# Minibinder design against an Alteromonadaceae DUF4826 family protein

Target sequence: MTEQAKNMTQEQVAEWVRAQLQKSSQFLAEKGIVVETVKMEESRYLAPWVTIWKVKSRDGKYYWAVSGDMPSDVLPLSAAKDPRAVLRHLSLNWQMKADDLQQSMPNDPTQQEFAKLLITKAHLLYDISEQDEVWKHG

Starting binder: QYPPAATKAERRAFMIENGIIPPDAPDDVEFTVEEVDEILKKHPKAARIMQASEAGQELLKKLAQQ

The site spans helices and strands of the DUF4826 protein. A binder loop pairs with the target strand around V38, and binder helix 2 covers target V17, L21, M40 and W53. Helix 3 lies along target Q10 and A14, while helix 4 meets target W49 and I128.

All structures and all gains or losses in binding described here are computed, and none has been checked by experiment. Each design mutates the current lead, initially the starting binder, and is compared with it.

## 1. E30Q and V33E

Binder E30 hydrogen-bonds to target T37 and Y62 and forms a salt bridge with K56, while binder V33 rests against target L21 and V35. The mutations are predicted to be tolerated, leaving the lead unchanged. Q30 keeps the hydrogen bonds without the salt bridge, and E33 trades target V35 for a hydrogen bond to S25. The losses may be minor or offset by this gain.

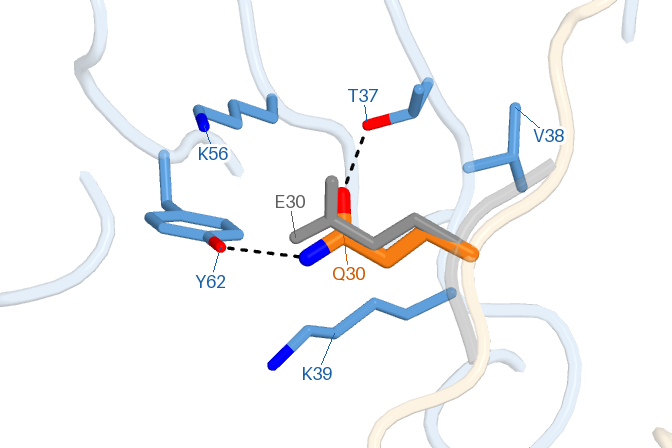
E30Q beside target T37, K56 and Y62, with the old side chain gray, the new one orange and target residues blue. In every panel, a dashed line is a polar contact in that particular model; a bond that most other predictions lack is treated as absent in the text.

## 2. L40I and K45N

In helix 2, L40 contacts target V17, R18 and M40; in helix 3, K45 contacts target Q10. This design ranks about level with the current lead and is not kept. I40 exchanges target V17 for A14, and N45 only grazes Q10. Isoleucine probably preserves enough of leucine's size and hydrophobicity.

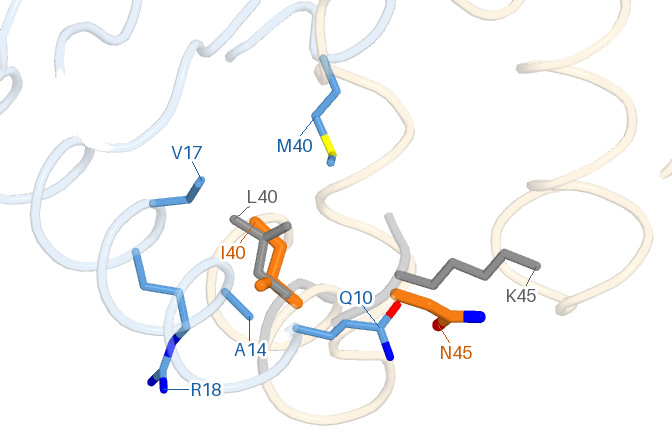
L40I and K45N with target Q10, A14, V17, R18 and M40.

## 3. L40Y and Q51E

Binder L40 sits against target V17, R18 and M40, while Q51 in helix 3 skims target R44 to A47. The modelled interface deteriorates. Y40 reaches further, to target Y45 and W53, and E51 hydrogen-bonds to the target A47 backbone. These added contacts do not explain the decline, though burying polar groups may carry a cost.

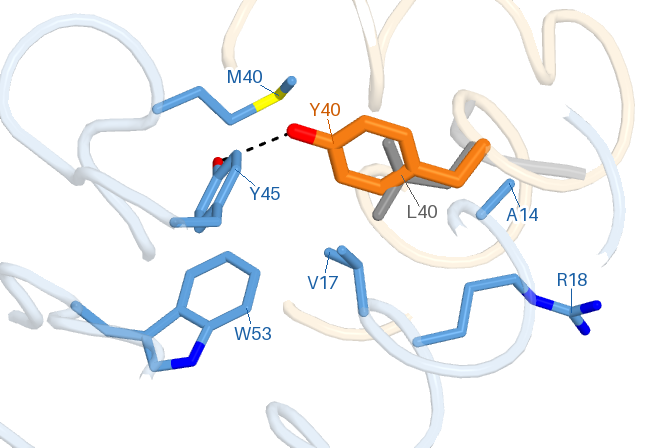
L40Y among target V17, R18, M40, Y45 and W53.

## 4. R48V and A64F

R48 in helix 3 hydrogen-bonds to the backbone of target M8, and A64 in helix 4 touches target W49. Together the mutations are expected to enhance affinity, and this design becomes the current lead. V48 settles against target Q10 and V13, while F64 spans target W49, L124 and I128. Broader hydrophobic coverage is the likely reason, but neither mutation can be credited alone.

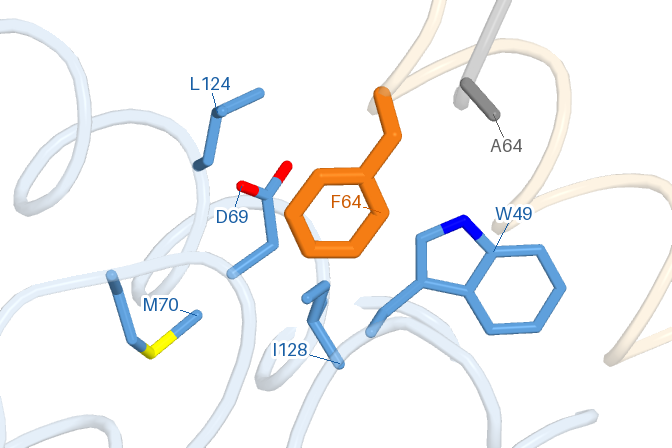
A64F beside target W49, L124 and I128.

## 5. D37E and M50W

D37 in helix 2 forms a salt bridge with target R18, and M50 in helix 3 lies against target Y45. By the model, binding is about as likely as before, so the lead stands. E37 turns to target Q22, and W50 adds hydrogen bonds to the backbone of target M40 and S43. These gains may only balance the lost salt bridge.

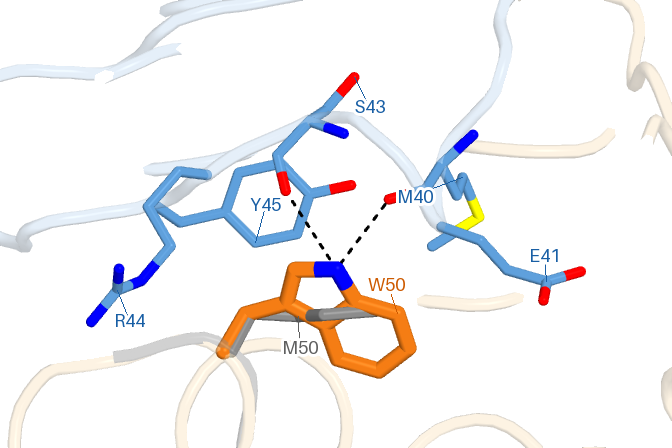
M50W with target M40, S43, R44 and Y45.

## 6. L40E and A52Q

Binder L40 covers target V17, R18 and M40, and loop residue A52 touches target V134. The pair is predicted to be damaging. E40 hydrogen-bonds to target Y45 but gives up V17 and M40, whereas Q52 retains its contact. A carboxylate probably suits this hydrophobic patch poorly, even beside an arginine.

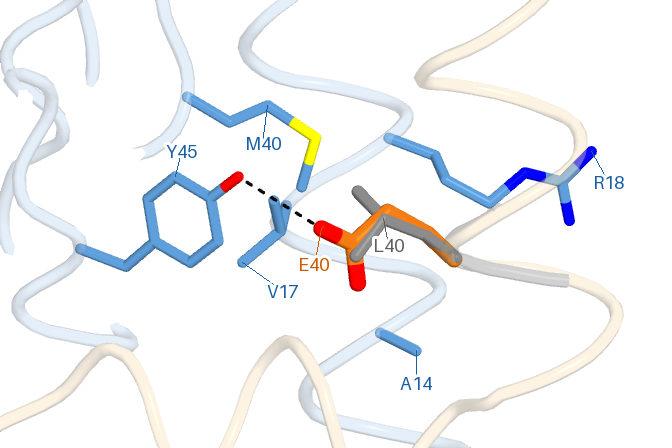
L40E near target V17, R18, M40 and Y45.

## 7. L40A and A55V

Alanine replaces L40 at target V17, R18 and M40, and valine replaces A55, which meets target E133 from helix 4. The design ranks lower. A40 reaches only target R18, while V55 stays against E133. The short alanine likely leaves the patch underfilled, although V55 could contribute.

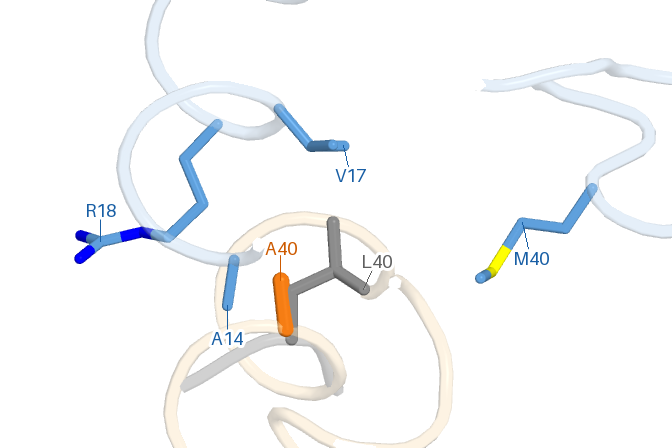
L40A facing target V17, R18 and M40.

## 8. P44L and K45Y

Early in helix 3, P44 contacts target Q10 and E11, and K45 also leans on Q10. These mutations are expected to reduce affinity. L44 retains only target E11, Y45 hardly reaches Q10, and binder A47 loses target V13. Proline may help seat the start of this helix.

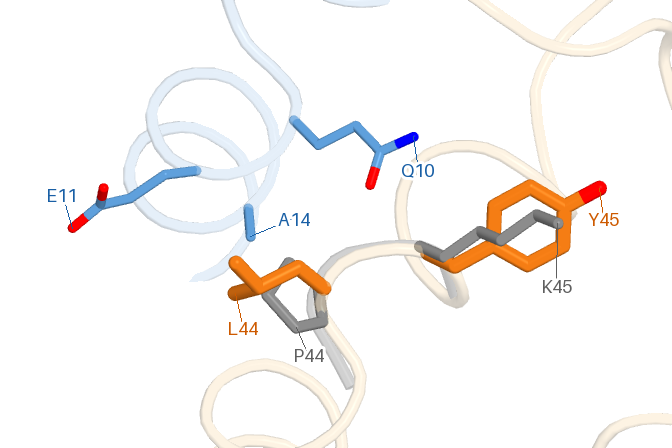
P44L and K45Y opposite target Q10, E11 and A14.

## 9. K45H and Q57W

Binder K45 rests on target Q10, and Q57 in helix 4 brushes target W49. The variant is less likely to bind, by the model. H45 keeps its contact and W57 meets target A47, but binder A5 and A55 lose target H137 and E133, respectively. The bulky tryptophan may shift the binder, though the cause is unclear.

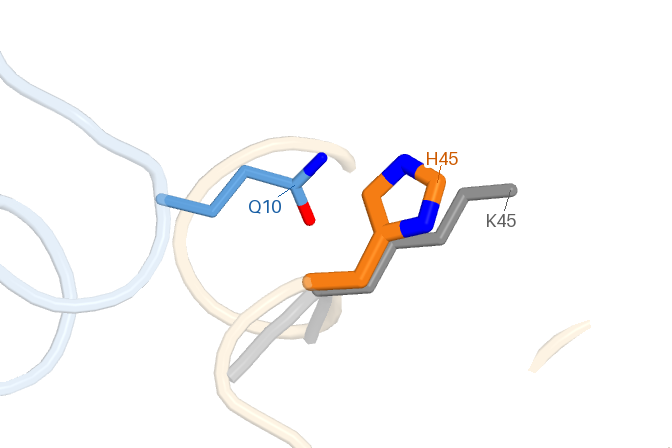
K45H next to target Q10.

## 10. K45A and F64L

Binder K45 touches target Q10, while F64 covers target W49, L124 and I128. The modelled interface holds steady, and the lead is retained. A45 largely withdraws from target Q10, and L64 keeps target W49 and L124. This suggests that neither the lysine at 45 nor an aromatic ring at 64 is essential.

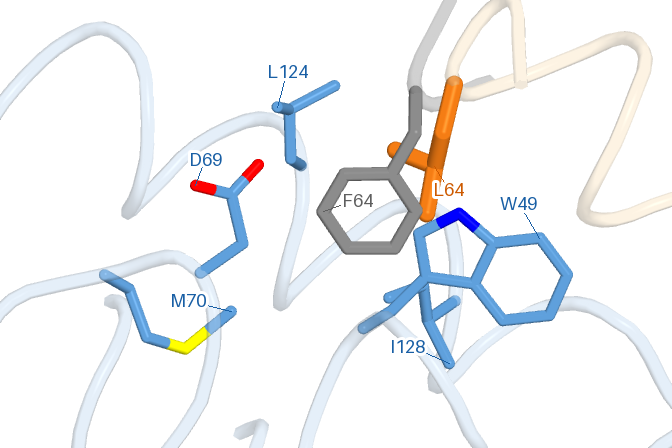
F64L with target W49, L124 and I128.

## 11. T32V and L40V

T32, just before helix 2, lightly touches target E36 and T37; L40 contacts target V17, R18 and M40. This design ranks far lower. The model cannot place it reliably, so its contacts are unknown. Threonine can cap a helix through its hydroxyl, and losing such a cap, shortening residue 40, or both might be responsible.

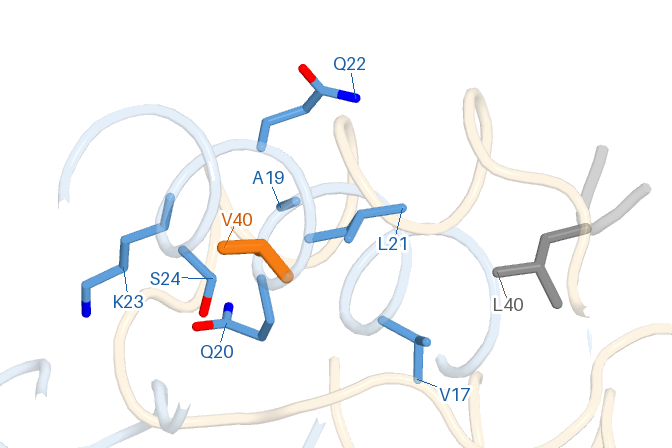
L40V, laid onto the earlier design's pose, near target V17, L21 and Q22.

## 12. T32Y and V48T

Binder T32 skirts target E36 and T37, and V48 sits against target Q10 and V13. The combination is predicted to be severely damaging, and no trustworthy binding pose emerges. Replacement of T32 is shared with design 11, which hints at a structural role, but a more polar residue 48 may also matter.

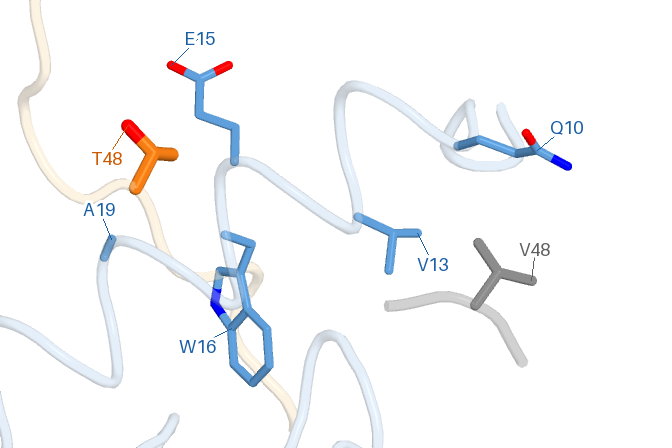
V48T, laid onto the earlier design's pose, near target Q10 and V13.

## 13. V29P and A52G

Both positions lie in binder loops, where V29 grazes target V38, K39 and E41 and A52 contacts target V134. The design ranks higher and becomes the current lead. Neither new residue makes much contact. Elsewhere, binder R11 replaces R12 in a salt bridge with target E41, and binder T7 reaches target G138. The benefit may be indirect, with proline stiffening one loop and glycine letting the other turn.

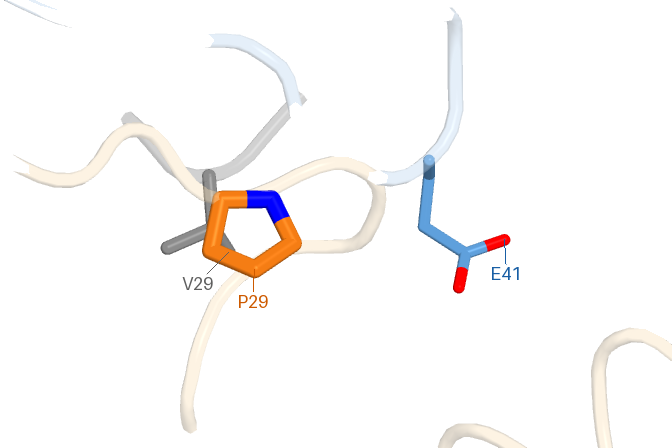
V29P near target E41.

## 14. V36N and A55I

V36 in helix 2 nestles among target L21, V38, M40 and W53, while A55 now scarcely meets target E133. Affinity is expected to fall. N36 loses target M40 and W53, and I55 finds no stable partner. A polar amide is probably a poor match for this hydrophobic pocket.

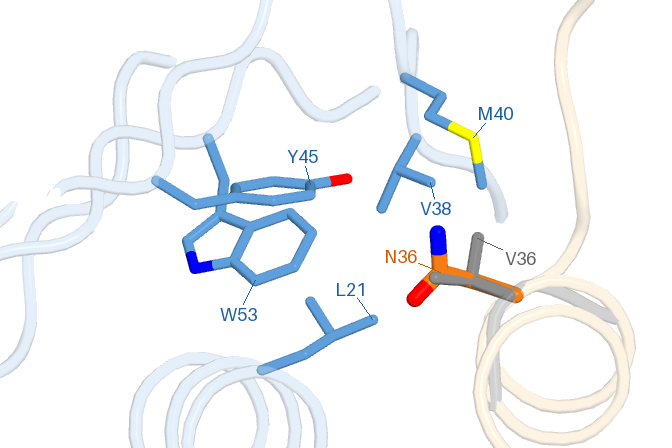
V36N among target L21, V38, M40 and W53.

## 15. K8E and L59E

K8 in helix 1 lies at the fringe of target E41, and L59 in helix 4 contacts target Q131 and E133. The model makes this variant less likely to bind. E8 brings a like charge to target E41, which loses its salt bridge with binder R11, and E59 keeps only target E133. Repulsion at either acidic spot is plausible.

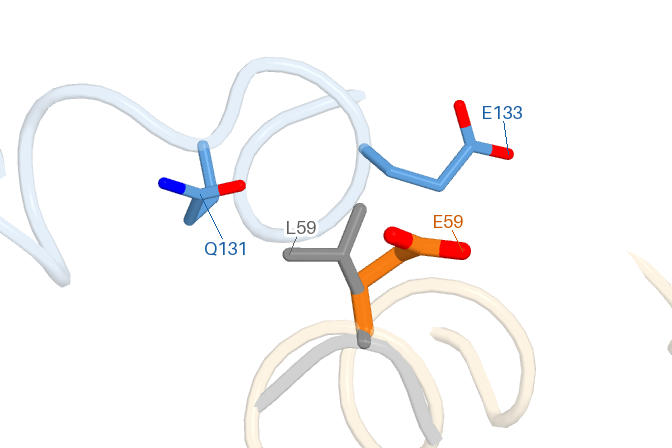
L59E beside target Q131 and E133.

## 16. K41R and F64I

K41 in helix 2 lies against target R18, and F64 contacts target W49, L124, D127 and I128. The modelled interface deteriorates. R41 stays on target R18, while I64 keeps only target W49 and L124. Leucine was tolerated with those same contacts, so isoleucine's branching near the backbone, or K41R, may explain the difference.

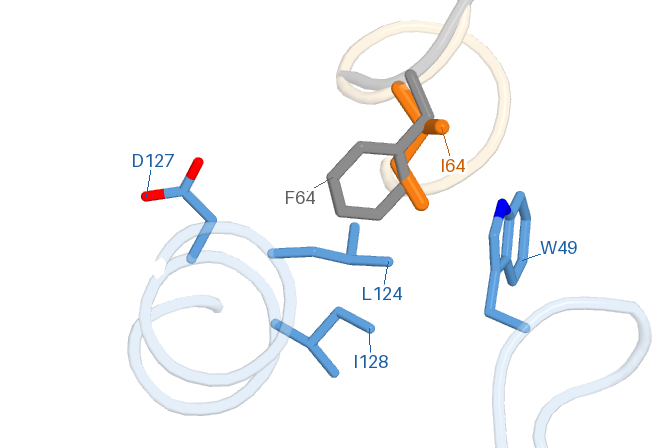
F64I with target W49, L124, D127 and I128.

## 17. D28Q and G52D

Loop residue D28 holds target K39 through a salt bridge and a backbone hydrogen bond; G52 lightly touches target R44. A large reduction in affinity is expected. Q28 hydrogen-bonds to target K39 and E42 without the charge pairing, and D52 presses on target L46 and V134. Both the lost salt bridge and a charge against nonpolar residues could be costly.

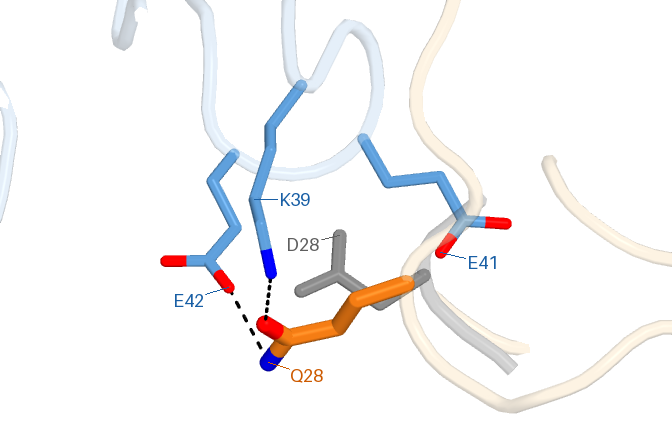
D28Q near target K39, E41 and E42.

## 18. Q57M and L60W

In helix 4, Q57 hydrogen-bonds to the target A47 backbone, and L60 fits among target W49, I128 and V134. The result ranks far below the current lead. M57 makes no lasting contact, and W60 retains only target W49. Tryptophan is probably too large here, and methionine cannot replace the amide's hydrogen bond.

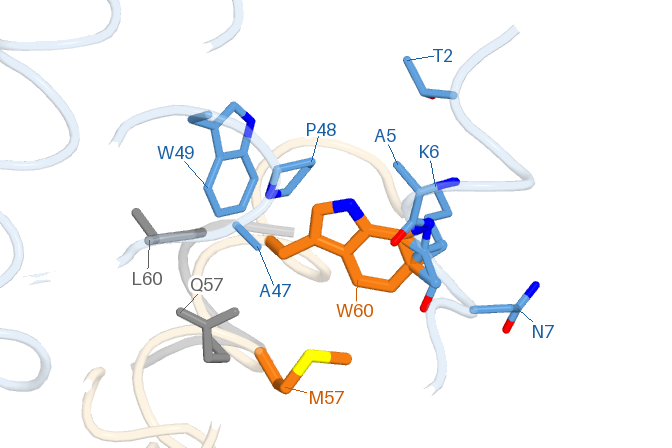
L60W and Q57M with target N7, A47, P48 and W49.

## The final design and what the target wants

Design 13, carrying V29P, R48V, A52G and A64F, is the best overall. It ranks far higher than the starting binder, and its interface is predicted with confidence.

Final sequence: QYPPAATKAERRAFMIENGIIPPDAPDDPEFTVEEVDEILKKHPKAAVIMQGSEAGQELLKKLFQQ

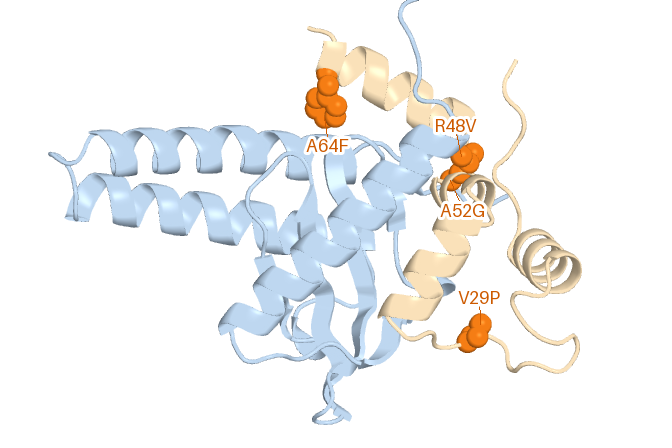
The final complex, with the target pale blue, the binder pale orange and the mutated side chains as orange spheres.

The predictions favor hydrophobic side chains of matched size on two target patches. Near target V17, L21 and M40, this means valine at binder position 36 and leucine or isoleucine at 40. Around target W49, it means leucine at 60 and phenylalanine or leucine at 64. They also favor valine at 48 against target V13, an acidic residue 28 facing target K39, and loops carrying P29, T32 and G52.

The model disfavors designs with polar residues at 36 or 40, a smaller residue at 40, a bulky ring at 40 or 60, or added acids near target E41, E133 and V134. Because the mutations come in pairs, each single-position preference remains an inference.